The target is a WGR domain-containing protein from an Acidobacteriota bacterium, possibly a single domain of it.

Target sequence: MIVEERLFEHPQQASRVRLVVYDKPAGLSHVEGMPDDAGYLVTEEWWGAGKVVKTLGFYPDRAAALERLAGRAEELERQRYRPVVAPAA

Starting nanobody, numbered sequentially along the chain: EVQLVESGGGLVQPGGSLRLSCAASDYGFNANAIGWYRQAPGKGREFVAAIYSSGGTNYADSVKGRFTISRDNSKNTVYLQMNSLRAEDTAVYYCAAATIDEGYEFYWGQGTQVTVSS

This is the structural model for those sequences.
């Protein structure tokens, strides 16, 4: 389940970045060594010539995951990416 | 819609062997991790084994040395070879898969019964 998402685009490049926090249930993790406990998964999706997904981290609490997402959003804005208003889920 | 289909369960005597299979219903499905969980009567689901797209594997301590997970990428199928079976291995065995490439998705199979009884 998506807890939070933010979409960014660059004014000069044909690329978009989507930051997501997932509420991860207990179960198999997609990455070797990542806990299979319940928690919060933070990802970054790049959309350009192709699609690339990066796992930014896994966090036991929601506040830590949201802080990670916010920090990455600030980095993207410093790189001239601009927020895009996403449609309501 | 992707479905995971388990097969190979059944009744076996202690010390015997079984091989479970898990196949995805969608030919193009490619999970980042596929594995097995099991649930004995009156208990929660517990991790058994996993195989990752890297080729790495992970096993629960209770099955190390007896169970082997493997993947046939040409058939998009994951196997669990279960040797030296014990009564405590009796459970419904569930295939599980996790993907991230199209967003985080997690899938359970319907389960296959494994019964180890003399």
């Amino acid at each position: 389940m998506i807890v939070e998402e933010r979409l960014f685009e660059h004014p000069q490049q044909a690329s978009r970045v989507r930051l997501v926090v997932y509420d991860k249930p207990a179960g198999l993790s997609h990455v070797e060594g990542m806990p299979d406990d319940a928690g919060y998964l933070v990802t970054e999706e790049w959309w350009g010539a192709g699609k690339v997904v990066k796992t930014l981290g896994f966090y036991p609490d929601r506040a830590a995951a949201l802080e990670r997402l916010a920090g990455r959003a600030e980095e993207l804005e410093r790189q001239r990416y601009r927020p895009v208003v996403a449609p309501a889920a | 819609e992707v479905q995971l289909v388990e097969s190979g369960g059944g009744l076996v005597q202690p010390g015997g062997s079984l091989r479970l299979s898990c196949a995805a219903s969608d030919y193009g499905f490619n999970a980042n991790a596929i594995g097995w969980y099991r649930q004995a009567p009156g208990k929660g689901r517990e991790f058994v084994a996993a195989i990752y797209s890297s080729g790495g594997t992970n096993y629960a301590d209770s099955v190390k040395g007896r169970f082997t997970i493997s993947r046939d990428n040409s058939k998009n199928t994951v196997y669990l070879q279960m040797n030296s079976l014990r009564a405590e291995d009796t459970a419904v065995y569930y295939c599980a898969a996790a993907t991230i490439d199209e967003g985080y998705e997690f899938y359970w199979g319907q389960g296959t019964q494994v019964t180890v009884s003399s």

Every structure and binding effect described here is computed rather than measured.

## Design 1

The first changes are p.Ile100Gln and p.Tyr104Met, both in the binder's CDR3. Ile100 rests against target His30, Thr43 and Val53. Tyr104 lies against target Tyr22, Lys24 and Leu41, with a hydrogen bond to Tyr22 involving the backbone.

Swapping in this pair is predicted to leave the nanobody a weaker binder. No reliable pose emerges, so new contacts cannot be assigned. A polar amide and a flexible thioether may cover this partly hydrophobic surface poorly. The starting design remains the reference, the best design so far.

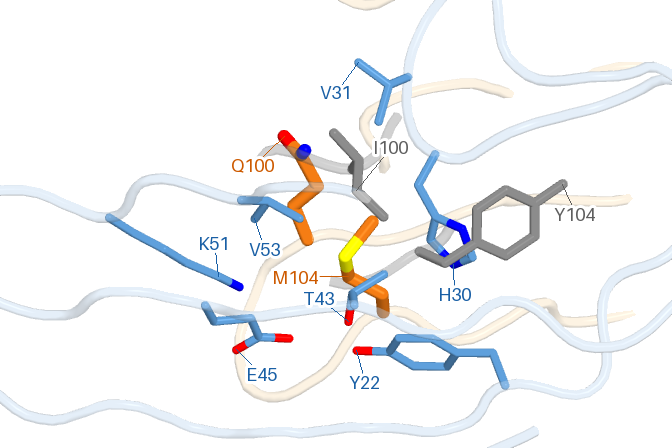
Close-up of p.Ile100Gln and p.Tyr104Met (old side chains gray, new ones orange) with target Tyr22, His30, Thr43 and Val53 (blue). Each close-up shows one of several predicted models, with close polar atoms joined by dashes; the text counts only contacts that most of the models share.

## Design 2

Here CDR3 receives p.Ala98Tyr and p.Phe106Thr. Ala98 touches target His30, while Phe106 covers Gly27 and Leu28 in the same target loop.

The pair is flagged as probably looser than the reference in the prediction, and is dropped. Its placement is uncertain. Tyrosine may crowd His30, although the effect of threonine cannot be separated out.

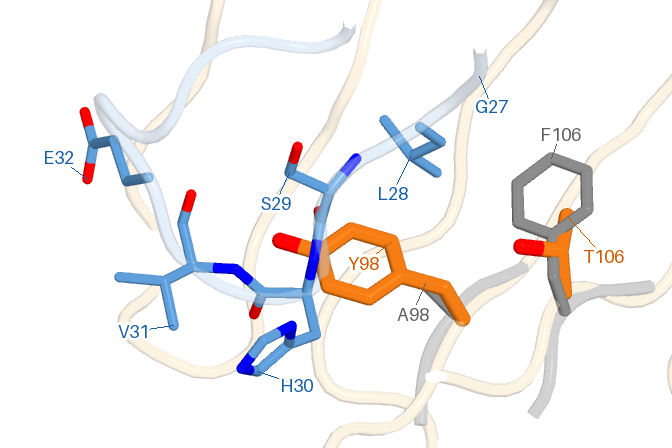
p.Ala98Tyr and p.Phe106Thr, overlaid on the earlier pose, with target Gly27, Leu28 and His30.

## Design 3

This design combines p.Ala33Ser in CDR1 with p.Glu102Asp in CDR3. Ala33 nestles against target Leu28 and His30, and Glu102 forms a salt bridge with target Lys51.

The variant shows reduced predicted binding and is set aside. It has no dependable pose. Aspartate keeps the negative charge, whereas serine puts a hydroxyl beside a leucine, which may be the costlier change.

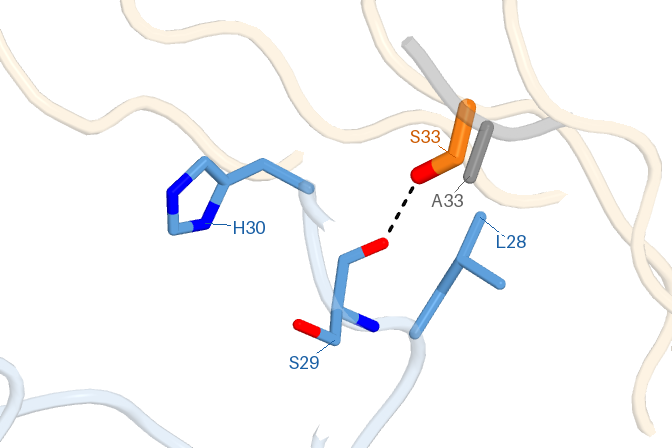
p.Ala33Ser beside target Leu28, Ser29 and His30.

## Design 4

The change p.Ala33Ser returns, now with p.Ala97Trp in CDR3. Ala33 contacts target Leu28 and His30, while Ala97 only grazes Leu28.

Compared with the reference, these changes produce looser modelled binding, and neither is kept. The geometry is unresolved. Serine is again a suspect, but a bulky indole could also distort the base of CDR3.

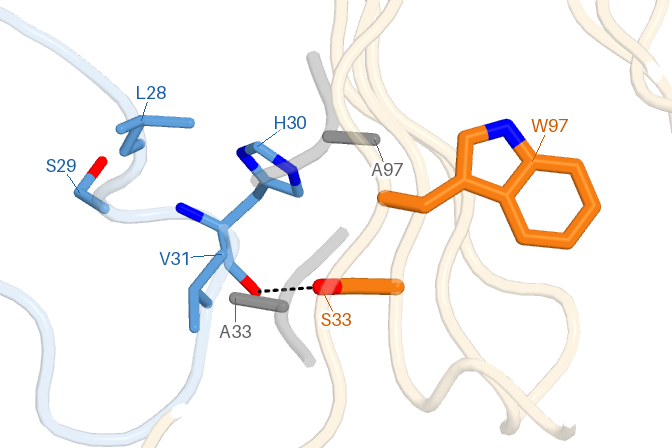
p.Ala33Ser and p.Ala97Trp near target Leu28, His30 and Val31.

## Design 5

Next come p.Tyr52Gly in CDR2 and p.Ala96Asp in CDR3. Tyr52 leans on target Val31 and Glu32, and Ala96 on target Leu28.

The computed binding call is a loss, so the reference stands. The binder cannot be placed with confidence. Either change could be responsible: glycine removes the contacting ring, and aspartate brings charge to a hydrophobic contact.

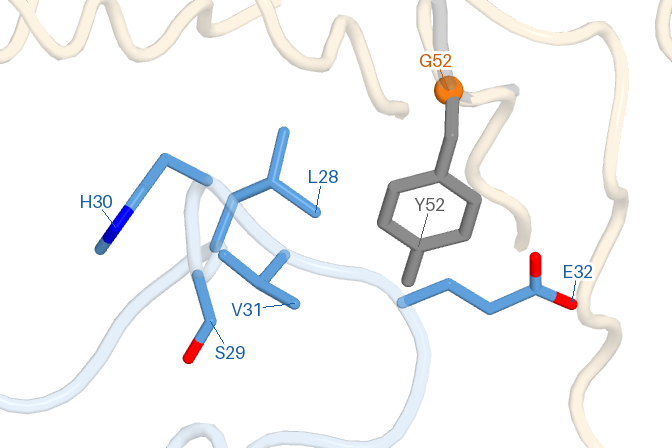
p.Tyr52Gly, superimposed on the earlier pose, with target Val31 and Glu32.

## Design 6

This design pairs p.Gly56Tyr in CDR2 with p.Glu102Trp. Gly56 brushes target Glu32, and Glu102 pairs with target Lys51.

Introducing both is expected to weaken binding, and they are discarded. No trustworthy pose is available, but tryptophan cannot form a salt bridge. Replacing glycine may also strain the CDR2 turn.

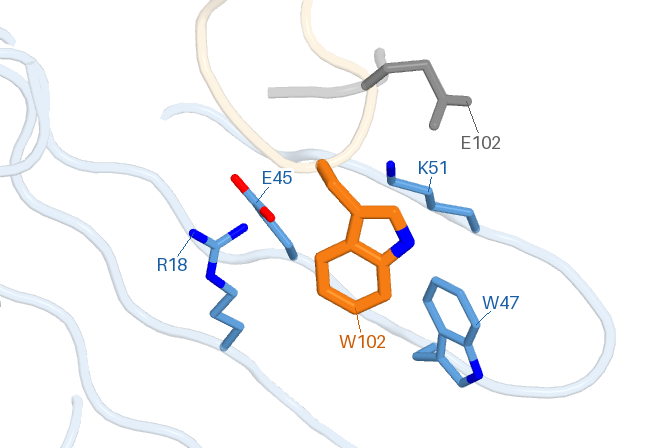
p.Glu102Trp with target Arg18, Glu45, Trp47 and Lys51.

## Design 7

The CDR3 changes are p.Ala98Ser and p.Ile100Asp. Both original residues touch target His30, and Ile100 also reaches target Thr43 and Val53.

The prediction flags this pair as probably looser, leaving the reference in place. Its contacts are undetermined. Both replacements are polar, and may give up water at the interface without finding compensating partners.

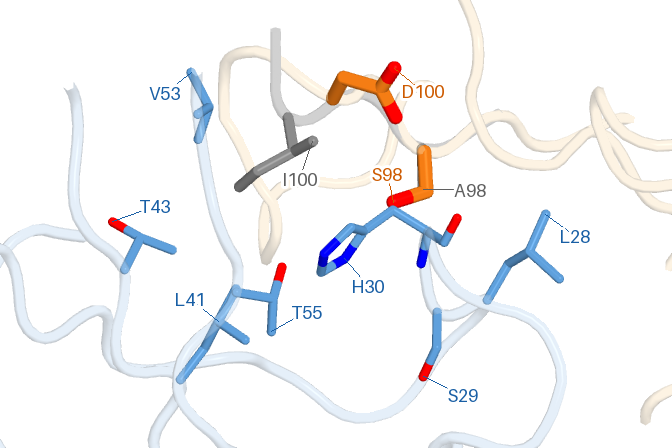
p.Ala98Ser and p.Ile100Asp, laid over the earlier pose, with target His30, Thr43 and Val53.

## Design 8

Here p.Tyr52Lys accompanies p.Ile100Asn. Tyr52 covers target Val31 and Glu32, while Ile100 spans target His30, Thr43 and Val53.

The variant shows diminished binding in the model and is not retained. Lysine could in principle pair with Glu32, but no credible pose supports this. Losing nonpolar surface at both sites is a plausible cost.

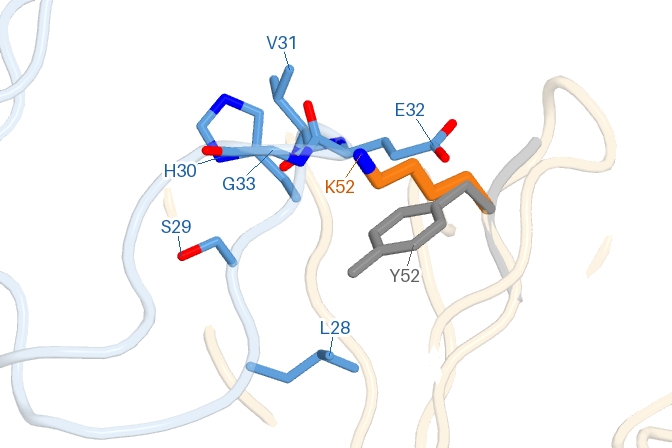
p.Tyr52Lys, overlaid on the earlier pose, near target Val31, Glu32 and Gly33.

## Design 9

The changes are p.Ile34Val in CDR1 and p.Gly56Lys in CDR2. Ile34 has marginal contact with target Leu28, as Gly56 does with target Glu32.

Relative to the reference, the pair produces looser predicted binding and is dropped. The pose is uncertain, and such faint original contacts do not explain the result. An effect on the binder's own conformation is possible.

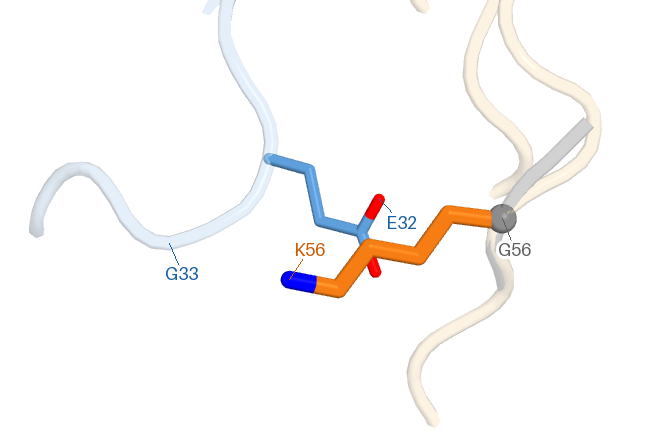
p.Gly56Lys, placed on the earlier pose, beside target Glu32 and Gly33.

## Design 10

This design carries p.Gly56Asp and p.Tyr104Arg. Gly56 skims target Glu32, and Tyr104 sits against Tyr22, Lys24 and Leu41 on the target's strands.

The predicted call is a loss, and the reference is unchanged. No arrangement is well supported. Both changes may bring like charges together: aspartate near Glu32, and arginine near Lys24.

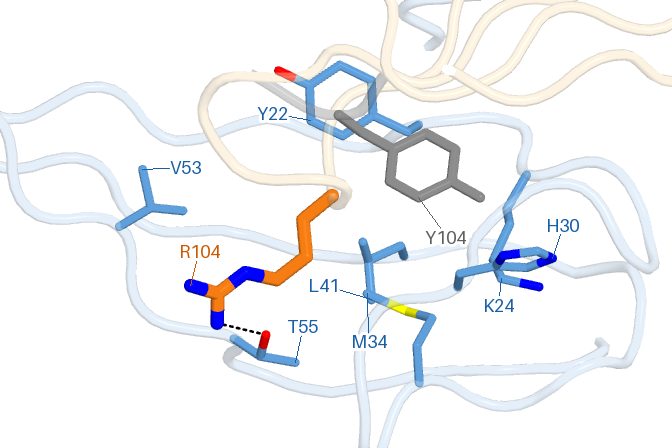
p.Tyr104Arg with target Tyr22, Lys24, His30 and Leu41.

## Design 11

Now p.Ala50Met in CDR2 joins p.Ala98Gln. Ala50 lies at the edge of contact with target Leu28, and Ala98 meets target His30.

Swapping these in is expected to give a weaker binder, so both alanines stay. The complex is poorly defined. The longer side chains may leave too little room for the target loop.

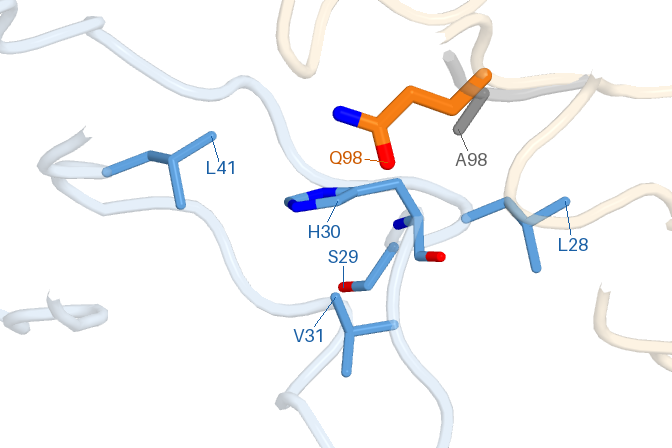
p.Ala98Gln, superimposed on the earlier pose, with target Leu28, Ser29 and His30.

## Design 12

Two earlier changes, p.Tyr52Lys and p.Ala97Trp, are combined. Tyr52 contacts target Val31 and Glu32, while Ala97 scarcely reaches target Leu28.

The combination is flagged as probably looser in the model and is set aside. It lacks a convincing pose. The missing ring or the added bulk could be responsible, since neither change appears alone.

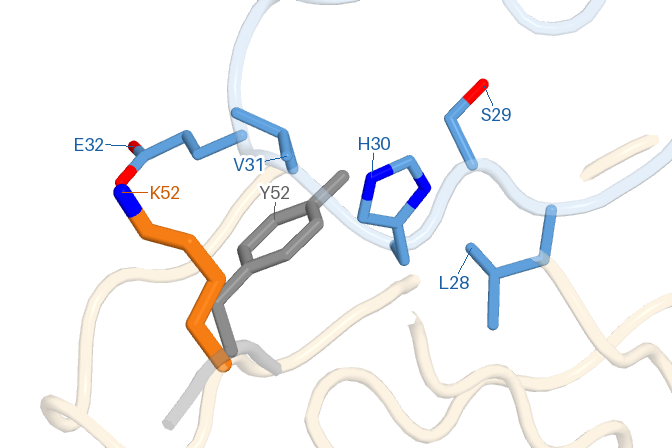
p.Tyr52Lys, laid over the earlier pose, with target His30, Val31 and Glu32.

## Design 13

The changes are p.Ala33Lys and, in CDR3, p.Asp101Trp. Ala33 abuts target Leu28 and His30, and Asp101 makes a backbone hydrogen bond with target Lys51.

This variant shows reduced computed binding and is not carried forward. Its contacts cannot be read reliably. A backbone bond need not depend on the side chain, so the long, charged lysine in alanine's place seems the likelier problem.

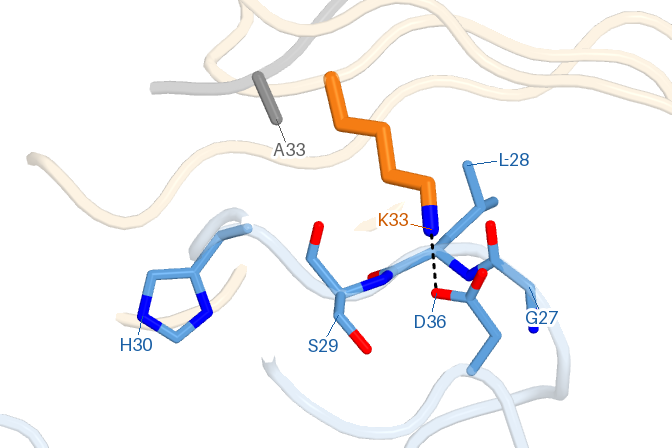
p.Ala33Lys near target Leu28, His30 and Asp36.

## Design 14

Here p.Tyr52Ser is paired with p.Ile100Thr. Tyr52 lies along target Val31 and Glu32, and Ile100 along target His30, Thr43 and Val53.

Against the reference, these changes produce looser predicted binding and are discarded. The binder's position is unsettled. Threonine retains isoleucine's branching, but both replacements offer less hydrophobic surface, which may be the cause.

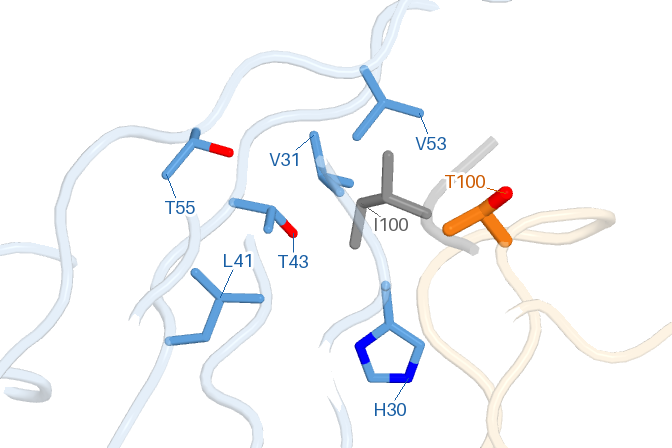
p.Ile100Thr with target His30, Thr43 and Val53.

## Design 15

CDR2 takes both p.Tyr52Lys and p.Gly56Lys. Tyr52 rests on target Val31 and Glu32, and Gly56 lightly touches Glu32.

The modelled call is a loss, so the reference holds. No dependable pose results. Positive charge near Glu32 apparently does not make up for replacing the ring and the glycine.

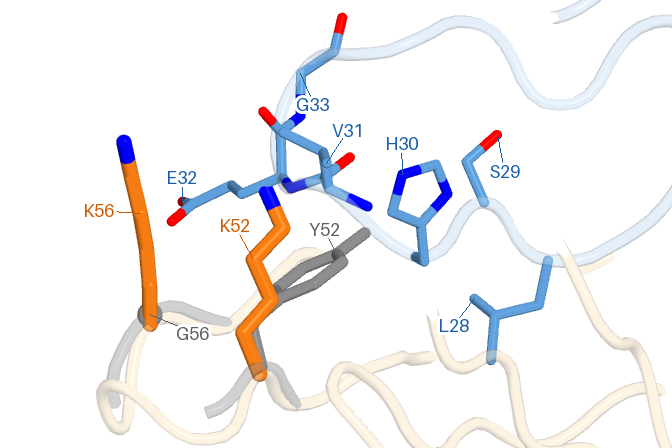
p.Tyr52Lys and p.Gly56Lys, overlaid on the earlier pose, with target Val31, Glu32 and Gly33.

## Design 16

This design joins p.Gly35Val in CDR1 to p.Tyr52His. Gly35 just reaches target Leu28, while Tyr52 contacts target Val31 and Glu32.

Making both changes is predicted to weaken binding, and neither is adopted. The pose remains doubtful. Histidine is a smaller, more polar ring than tyrosine, and valine may take up space that Leu28 needs.

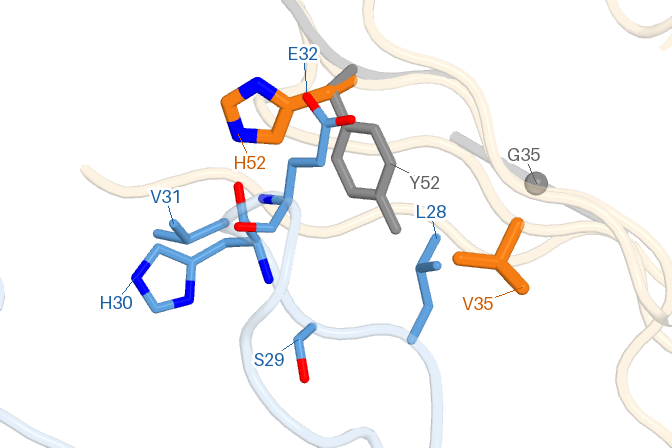
p.Gly35Val and p.Tyr52His, placed on the earlier pose, with target Leu28, Val31 and Glu32.

## Design 17

The CDR3 changes are p.Glu102Asp and p.Phe106Gln. Glu102 forms the salt bridge to target Lys51, and Phe106 covers target Gly27 and Leu28.

The prediction flags this pair as probably far tighter, and it becomes the reference. Asp102 keeps the salt bridge. Gln106 still touches Gly27 and hydrogen-bonds to the backbone of target Pro25, while binder Ala98 gains contact with Leu28.

Glutamine's amide may suit the loop's exposed backbone, with a reach that threonine in design 2 lacks, though neither change is isolated. That aspartate is tolerated here also points toward Ser33 as the difficulty in design 3.

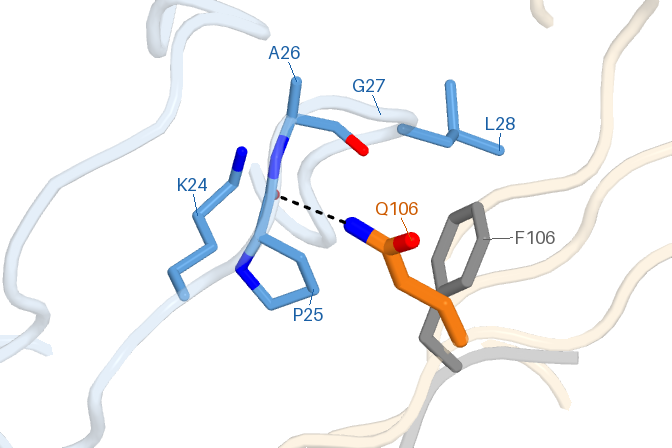
p.Phe106Gln with target Pro25, Ala26, Gly27 and Leu28.

## Design 18

The new reference receives p.Ile34Leu and p.Asp101Tyr. Ile34 grazes target Leu28, and Asp101 has its backbone hydrogen bond with target Lys51.

The variant shows improved predicted binding and becomes the reference. Leu34 remains peripheral. Tyr101 preserves the backbone bond and also lies against Lys51, while binder Ile100 loses contact with target Val53. An aromatic ring along lysine's aliphatic stem is a plausible benefit, although Leu34 may contribute too.

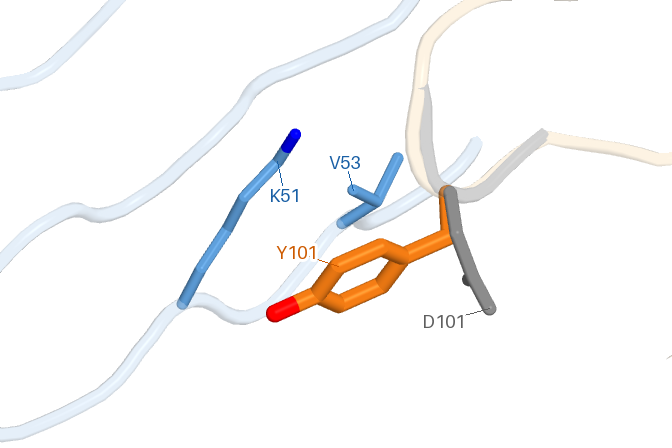
p.Asp101Tyr beside target Lys51 and Val53.

## Design 19

The changes are p.Gly28Thr in CDR1 and p.Ser53Arg in CDR2. Neither original residue has a consistent contact with the target.

Compared with the reference, they produce roughly equivalent predicted binding and are not kept. Neither new side chain engages the target steadily, which probably explains the indifference. Elsewhere, binder Ile100 regains target Val53 and Gln106 hydrogen-bonds to the backbone of target Ala26, without a clear benefit.

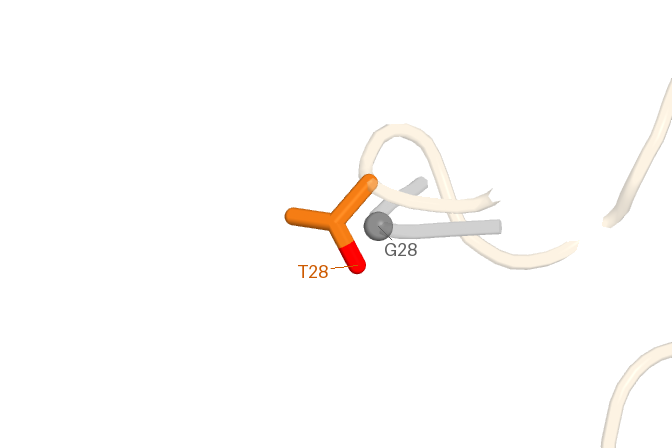
p.Gly28Thr, with no target residue near enough to be drawn.

## What the predictions favor

Design 18 is the best overall, carrying p.Ile34Leu, p.Asp101Tyr, p.Glu102Asp and p.Phe106Gln. It is predicted to bind far better than the starting design, with moderate confidence in its interface.

Final sequence: EVQLVESGGGLVQPGGSLRLSCAASDYGFNANALGWYRQAPGKGREFVAAIYSSGGTNYADSVKGRFTISRDNSKNTVYLQMNSLRAEDTAVYYCAAATIYDGYEQYWGQGTQVTVSS

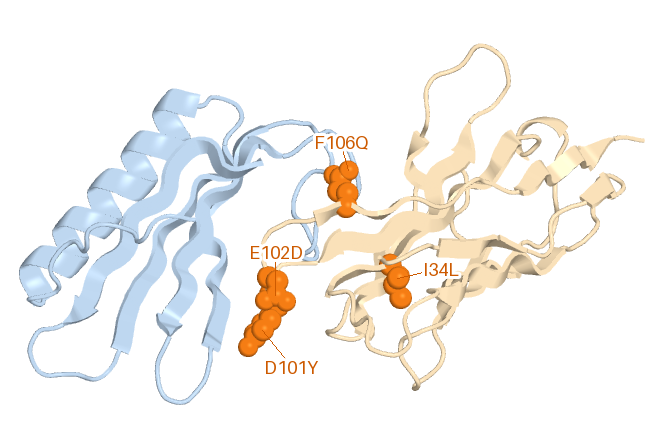
The final complex, with the target pale blue, the binder pale orange and the changed side chains as orange spheres.

The modelled interface centers on the target loop from Pro25 to Glu32. Around its Leu28 and His30, the predictions favor small, nonpolar residues at binder positions 33, 96 and 98. Binder Asn32 also touches His30, and framework Tyr37 hydrogen-bonds to target Asp36 and the Leu28 backbone. At the loop's start, the favored design has Gln106 bonding to the Pro25 backbone and Trp108 against Gly27. At its other end, binder Tyr52 covers Val31 and Glu32, and Ser54 hydrogen-bonds to Glu32.

On the target's strands, the predictions favor a hydrophobic binder Ile100 against Thr43 and an aromatic Tyr104 against Tyr22, Lys24 and Leu41. Both also touch His30, and Tyr104 now hydrogen-bonds to the Leu28 backbone. Target Lys51 is best served by a ring at binder position 101, as in tyrosine, next to an acid at 102.

The predictions argue against bulk or polarity at the binder's small alanines, polar replacements for Ile100, and giving up Tyr52, Gly56 or Tyr104. Because every design changes two residues, these preferences remain inferences about individual positions.